# Mutating a minibinder against ribosomal protein uS8m

Our target is the small ribosomal subunit protein uS8m from Saccharomycetales.

Target sequence: MPLLHASNLCAHLQNVARVGRPLTSIPHNKLNLQIALGLYREGFLSGVQRGDIYGPDAVYTETTPQNVASRRLWIELKYRQNQPVLNSLKLVSKPSRRMVLTTEELRQLQLGRKVKFVNPPKIGEVILIKTPGKDGNVIDLNEACRRFLGGEVILRAS

Starting binder: SERRELLRAVLELIRRAEEFRESGSEEDDRRFEDLFWRYMDRFPTAEAEIFFIAIYLWYVDGKEARQERVRRNLRRLREEQ

The two are predicted to dock like this:
């Protein structure tokens, strides 16, 4: 259940940021990597690396069945003046209530209108959208609108 | 060999990333993103992933550095008024 894992990711990263830790890990899967790279693109993270439960990988890490199965995604949080840049990370689409919006609905959200159960973004807030399909990705609301894409509203970061 | 194929892929991704980053366009950013995910799918080894993610972060850092430079220059211009 990918959204259950995303909920754990949001809670974990918010907790790590609250206590001021610079580095943490999350499970390594495609959705989590897409979310991490999305957060990196928006300037919330200082680094993203693969590794295992003990730390980021060394430069020459041989692929084995064990290290594929146990791999972790290591996240370096960004801080300014002892305050986390990632202040809040909240899941929007939940297993109990999926928030899948059309491109038109995303446009209304971008214009500052509440759509179904999704509030418009606050100033400085980023909303990440998982676009559908095998080649789908996690992109921000503005990009989804520019590309005329709909998708699942995964999370909001500020 | 497996190592030679990896080196070839890494060098290709770097070259394409440099080309896409130079333009600064959103379309080329999309082309880079698509290429990155294709390479991640084609070369699912730990060694490949380490290089591909590093190249991705390098790509994004270049874009952010340019944006920060523009913001800094705008602040300077406003202070001169």
């Amino acid at each position: 259940m990918p959204l259950l894992h995303a909920s754990n990711l949001c809670a974990h990263l918010q907790n790590v940021a609250r206590v001021g830790r610079p580095l943490t890990s999350i499970p390594h899967n495609k959705l989590n990597l897409q979310i991490a790279l999305g957060l990196y693109r928006e300037g919330f993270l200082s680094g993203v690396q693969r590794g295992d439960i003990y730390g980021p990988d060394a430069v020459y890490t041989e692929t084995t069945p064990q290290n594929v199965a146990s791999r972790r995604l290591w996240i370096e949080l960004k801080y300014r003046q002892n305050q986390p840049v990632l202040n809040s990370l909240k899941l929007v689409s939940k297993p109990s209530r999926r928030m899948v919006l059309t491109t038109e609905e995303l446009r209304q959200l971008q214009l500052g209108r509440k759509v179904k159960f999704v509030n418009p973004p606050k100033i400085g807030e980023v909303i990440l959208i998982k676009t559908p399909g095998k080649d789908g990705n996690v992109i921000d609301l503005n990009e989804a609108c520019r590309r005329f894409l709909g998708g699942e509203v995964i999370l909001r970061a500020s | 060999s497996e190592r030679r194929e990896l080196l070839r892929a890494v060098l290709e991704l770097i070259r394409r990333a440099e080309e896409f980053r130079e333009s600064g366009s959103e379309e080329d950013d999309r082309r880079f993103e698509d290429l990155f995910w294709r390479y991640m799918d084609r070369f699912p080894t730990a060694e490949a992933e380490i290089f591909f993610i590093a190249i991705y972060l390098w790509y994004v850092d270049g874009k952010e550095a340019r944006q920060e430079r523009v913001r800094r220059n705008l602040r300077r211009l406003r202070e001169e008024q």

Every structure and outcome here is a computed prediction, and none has been checked by experiment.

## E to K at position 26, F to Y at 36, E to K at 47, L to S at 57

Do these mutations leave predicted binding better or worse than in the starting design, our incumbent? Far worse. No reliable pose emerges. In the incumbent, binder L57 rests against target Y40, G47 and V48, while binder E26 pairs with target R146. Serine offers little nonpolar surface and lysine reverses the charge, so either could contribute.

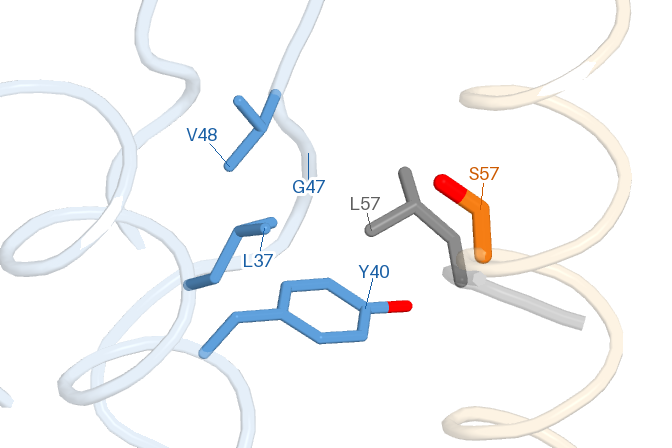
L to S at position 57, overlaid on the incumbent's pose, with the old side chain gray, the new one orange and target L37, Y40, G47 and V48 blue. Dashes in these pictures mark polar contacts in a single prediction; the discussion ignores those that don't recur across predictions.

## E to R at position 26, R to K at 30, E to K at 49, I to V at 53

Is this variant a stronger or weaker binder? Weaker, by prediction. It docks differently, with binder K49 and V53 against target Y40. Binder E49's salt bridges to target R50 and R71 disappear, as does binder E26's to target R146. Positive charges plausibly fit poorly beside these arginines.

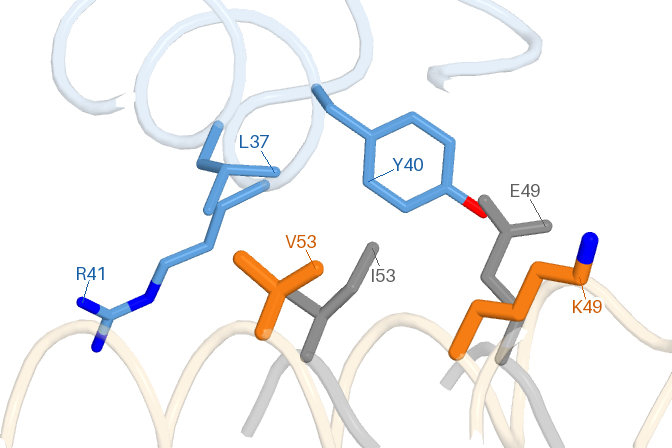
E to K at position 49 and I to V at 53 near target L37, Y40 and R41, with the incumbent overlaid on the new pose.

## E to Y at position 26, D to L at 41, A to S at 46, E to D at 49

Should we expect tighter or looser binding? Much looser. Binder Y26 cannot form a salt bridge with target R146, and the shorter binder D49 keeps the bridge to target R71 but loses the one to R50. New hydrogen bonds from binder S46 apparently cannot compensate.

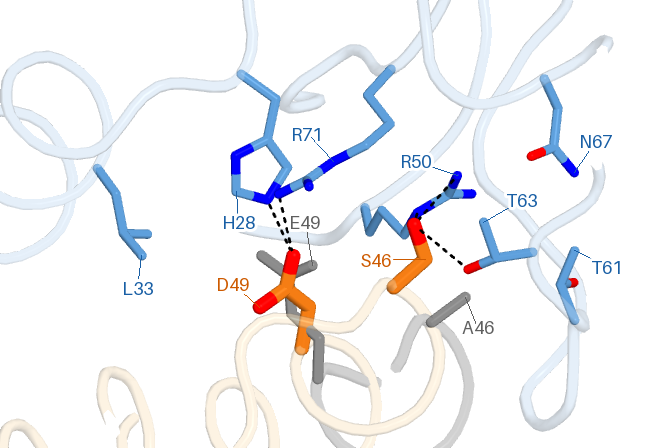
E to D at position 49 and A to S at 46, with target H28, R50, T63 and R71.

## E to A at position 26, D to S at 41, T to S at 45, E to D at 49

Would you call this set beneficial, detrimental or neutral? Strongly detrimental, as modelled. Binder positions 41 and 45 give up only glancing contacts. The likelier cost lies at 26 and 49, which again lose their salt bridges to target R146 and R50.

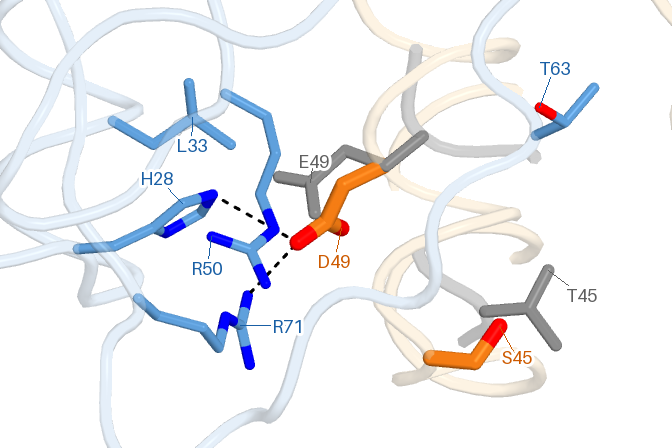
E to D at position 49 and T to S at 45, with target H28, R50, T63 and R71.

## E to N at position 26, A to L at 46, E to I at 47, E to D at 49

Are these mutations deleterious to predicted binding? Yes, deleterious. Binder D49 now pairs with target R50 but loses R71, binder N26 only grazes target R146, and binder position 46 loses its backbone hydrogen bond to target T63. Binder I47 gains packing against target Y60, perhaps softening the loss.

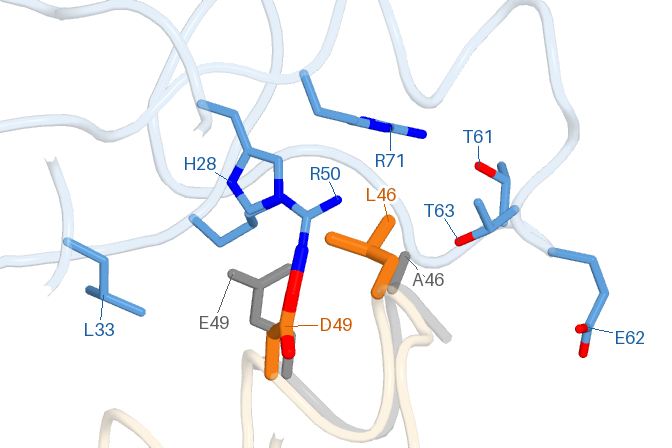
A to L at position 46 and E to D at 49, with target R50, T63 and R71.

## W to R at position 37, E to M at 47, L to I at 57, V to A at 60

Does this variant bind better or worse than the incumbent? Far worse, the prediction says, with no dependable placement. Binder W37 ordinarily spreads across target K30, L33, Q34 and L37, and binder V60 meets target Y40 and R41. Charged arginine and small alanine probably cover these surfaces poorly.

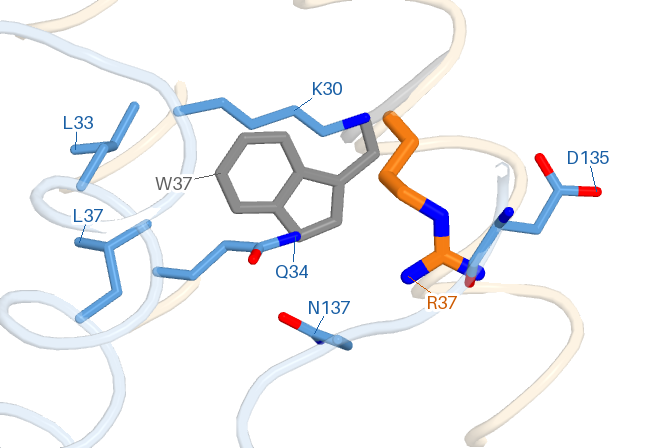
W to R at position 37, overlaid on the incumbent's pose beside target K30, L33, Q34 and L37.

## R to E at position 30, Y to F at 56

Does this pair make a stronger or weaker binder? Neither; it is predicted to be about on par, so the incumbent stays. Binder E30 gains a salt bridge to target R146 but sits near the negative target E143. Binder F56 keeps target L37 while losing R41. Gains and losses may cancel.

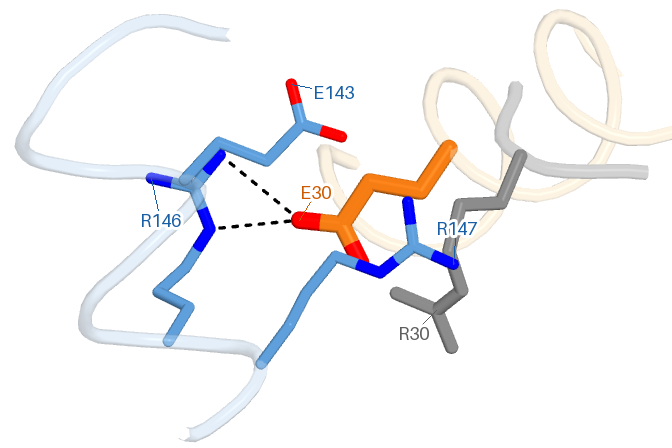
R to E at position 30, with target E143, R146 and R147.

## R to Y at position 30, L to W at 57

Tighter or looser binding with these two aromatics? Much looser, as computed. The binder adopts another pose, its W57 against target G38, R41 and I139 and its Y30 around target P65. Tryptophan may be too bulky for the spot leucine occupies.

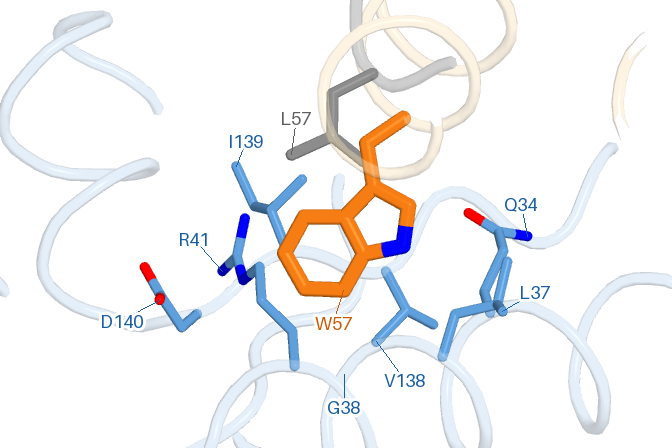
L to W at position 57 near target G38, R41 and I139, with the incumbent overlaid on the new pose.

## E to L at position 26, E to Q at 64

Which label fits: beneficial, detrimental or neutral? Neutral in the prediction, and neither mutation is kept. Binder L26 still leans on target R146 without the salt bridge, while binder Q64 gains a hydrogen bond to the backbone of target R41. Either that bridge is dispensable or the new bond offsets it.

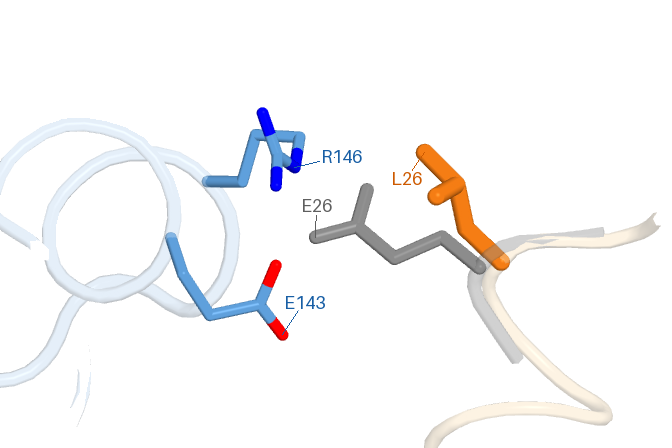
E to L at position 26, with target E143 and R146.

## E to D at position 33, A to Q at 46

Is this pair deleterious to binding? Yes, it is predicted to be. Binder D33 preserves the links to target R41 and N137. Binder Q46 reaches target D57 but loses alanine's packing on target T61 and backbone bond to T63. Suspicion falls on position 46, though the pair cannot prove it.

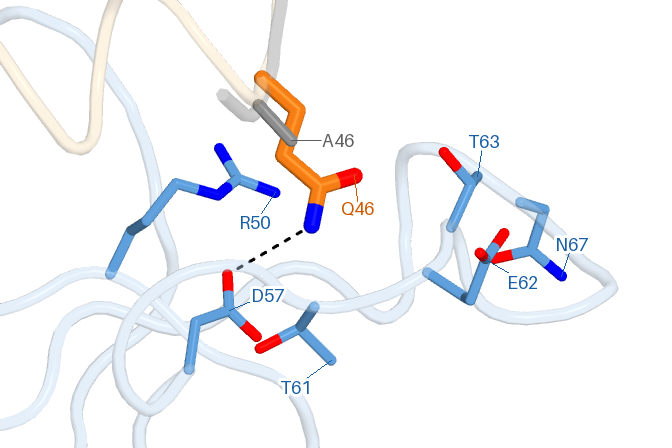
A to Q at position 46, with target R50, D57, T61 and T63.

## F to L at position 36, Y to V at 56

Is predicted binding better or worse with these smaller side chains? Far worse, and no convincing complex forms. Binder F36 and Y56 both cover target L37 in the incumbent, and the tyrosine also hydrogen bonds to target R41. The replacements remain hydrophobic, suggesting that size and shape matter here.

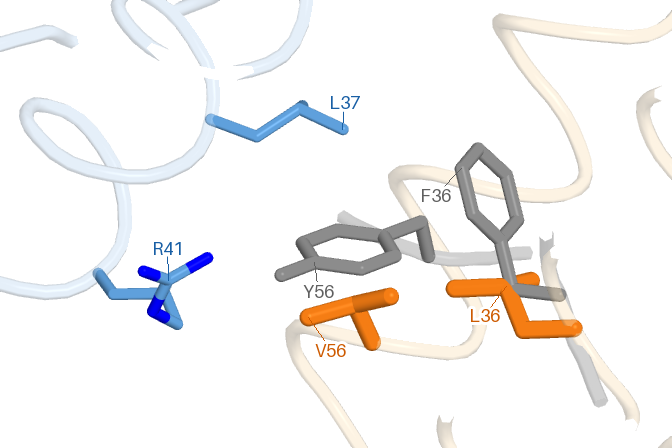
Y to V at position 56 and F to L at 36, overlaid on the incumbent's pose beside target L37 and R41.

## M to Y at position 40, E to M at 47

Is this variant expected to bind more strongly or more weakly? More strongly, and it becomes the incumbent, carrying both mutations forward. Two marginal positions now engage: binder Y40 lies against target K30 and L33, and binder M47 against target Y60. Added nonpolar contact plausibly outweighs some packing lost elsewhere, though neither mutation can claim the credit alone.

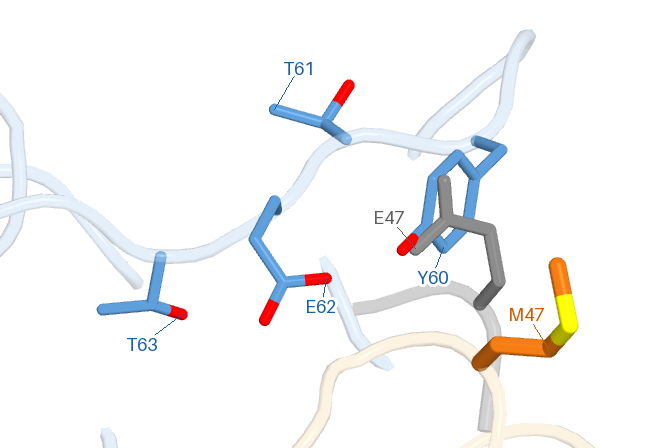
E to M at position 47, with target Y60, T61, E62 and T63.

## E to P at position 26, E to K at 33, A to M at 46, E to V at 49

Does modelled binding tighten or loosen? It loosens greatly, leaving no trustworthy pose. The three binder glutamates being replaced form salt bridges with target R146, R41 and R50. Besides removing those, the variant brings lysine toward an arginine and puts proline in a helix, both likely liabilities.

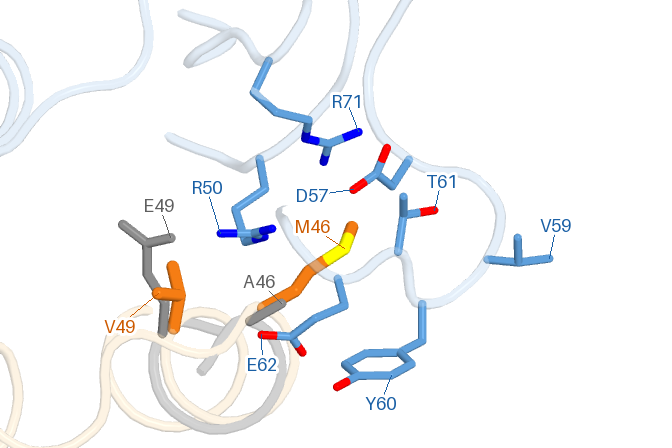
A to M at position 46 and E to V at 49, overlaid on the incumbent's pose beside target R50, Y60 and E62.

## M to F at position 47, I to E at 50

Beneficial, detrimental or neutral? Detrimental, by prediction. Binder F47 still meets target Y60, but binder E50 only brushes target R50, where isoleucine packs. An opposite charge nearby does not guarantee a salt bridge. Hydrogen bonds from binder E33 and W37 to target N137 also vanish.

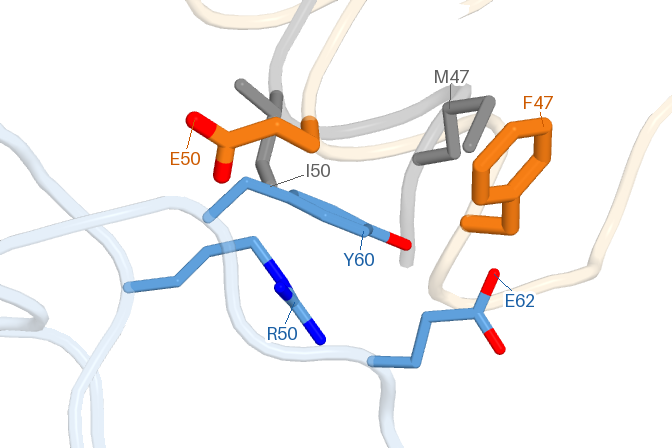
M to F at position 47 and I to E at 50, with target R50, Y60 and E62.

## E to Q at position 49, I to N at 50, R to K at 66, R to A at 76

Is this set deleterious to predicted binding? No, it is advantageous, and all four mutations pass into the new incumbent. The pose shifts. Binder Q49 trades a salt bridge for a hydrogen bond to target R50, while binder N50 keeps the packing there and adds a bond to that arginine's backbone. Neutral amides seem to suit this spot.

Two previously unengaged positions on the fourth helix also join in. Binder K66 meets target Y40 and the backbone of target S46, and binder A76 settles against target Y60. The gain may be shared across this broader interface.

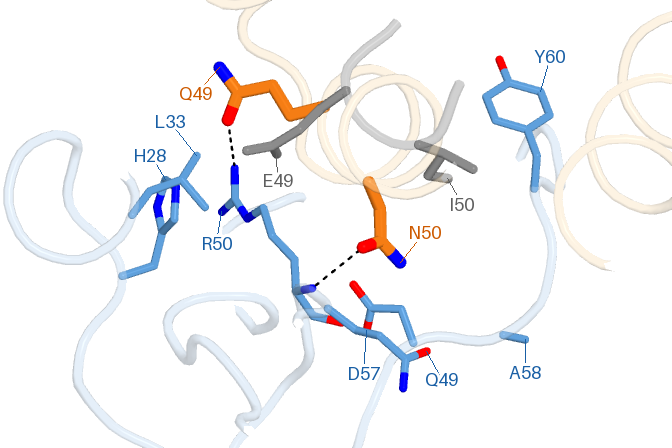
E to Q at position 49 and I to N at 50, with target H28, R50, D57 and Y60.

## E to Y at position 33, D to W at 61

Do these rings leave computed binding better or worse? Far worse. Binder Y33 loses glutamate's salt bridge to target R41 and hydrogen bond to N137. Binder W61 touches target Y40 but gives up aspartate's hydrogen bond to it. Bulk appears a poor substitute for these polar links.

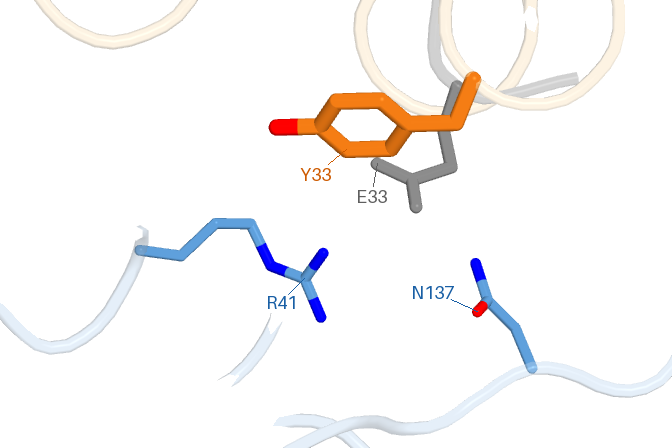
E to Y at position 33, with target R41 and N137.

## F to Q at position 36, L to N at 57

A stronger or weaker binder than the incumbent? Much weaker in the model, which cannot place it with confidence. Binder F36 normally covers target L37, and binder L57 covers target Y40, G47 and V48. Amides probably pay to shed water against these largely nonpolar patches and gain little back.

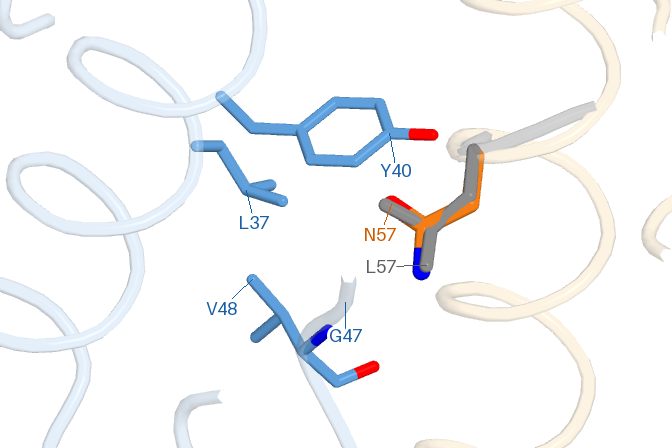
L to N at position 57, overlaid on the incumbent's pose beside target Y40, G47 and V48.

## M to S at position 47, N to Y at 50, Y to W at 56, R to H at 69

Tighter or looser after these mutations? Much looser, as predicted. In a shifted pose, binder Y50 and W56 touch more of the target. However, binder S47 loses methionine's packing on target D57 and Y60, and binder H69 loses arginine's hydrogen bonds to target Q49 and D57. Hydrogen bonds to target R41 and R50 go too, and these losses seem to dominate.

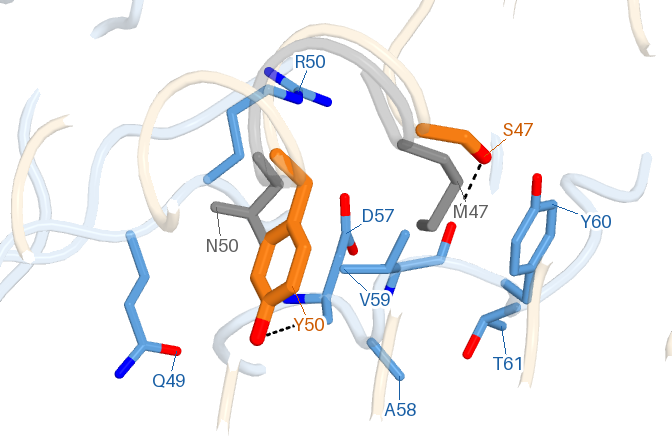
N to Y at position 50 and M to S at 47, with target R50, D57, V59 and Y60.

## R to Q at position 3, R to N at 30, F to Q at 36, A to V at 48

What is your label: beneficial, detrimental or neutral? Severely detrimental in the prediction, with no credible pose. Binder R3 and A48 hardly engage the target, and binder R30 lies against the like-charged target R147. Removing binder F36 from target L37 is a plausible cause, although it never changes alone.

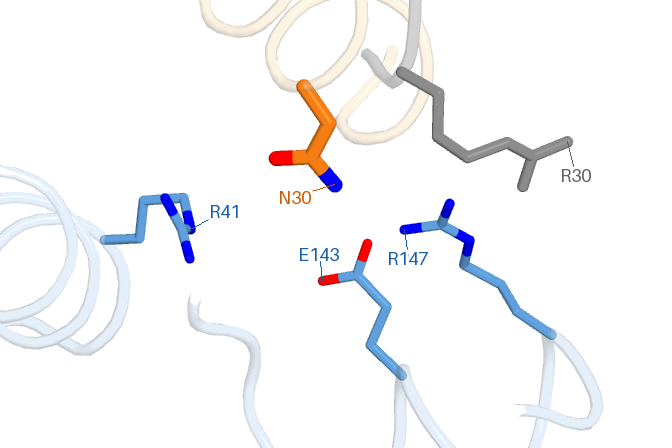
R to N at position 30, overlaid on the incumbent's pose beside target R41, E143 and R147.

## What does this target want from a binder?

The best design overall carries M to Y at position 40, E to M at 47, E to Q at 49, I to N at 50, R to K at 66 and R to A at 76.

Final sequence: SERRELLRAVLELIRRAEEFRESGSEEDDRRFEDLFWRYYDRFPTAMAQNFFIAIYLWYVDGKEAKQERVRRNLRALREEQ

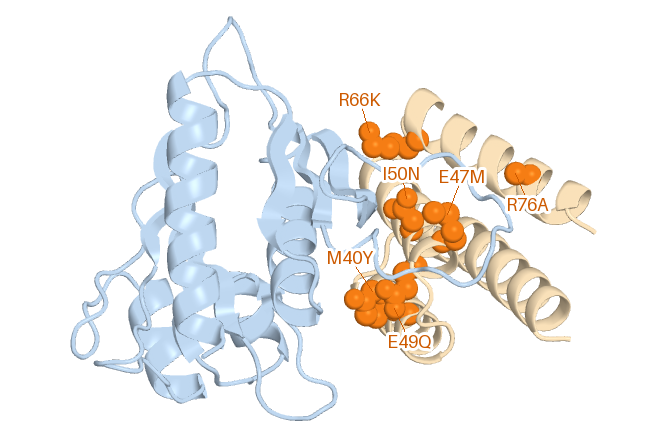
The final complex, with the target pale blue, the binder pale orange and side chains that differ from the start as orange spheres.

The predictions favor a hydrophobic center: aromatic binder residues at 36, 37 and 56 around target L37, and leucine at 57 against target Y40, G47 and V48. They favor extending it with binder Y40 over target K30 and L33, and binder M47 and A76 against target Y60. Around it, they favor polar links: binder E33 to target R41 and N137, binder D61 to target Y40, binder K66 to the backbone of target S46, and binder amides at 49 and 50 to target R50.

They disfavor replacing binder F36, W37, L57 or E33, enlarging binder A46, and putting aspartate, lysine or valine at 49. Binder positions 26 and 30 tolerate some change, as does 56 when it becomes phenylalanine. Because every variant combines mutations, each of these preferences remains an inference.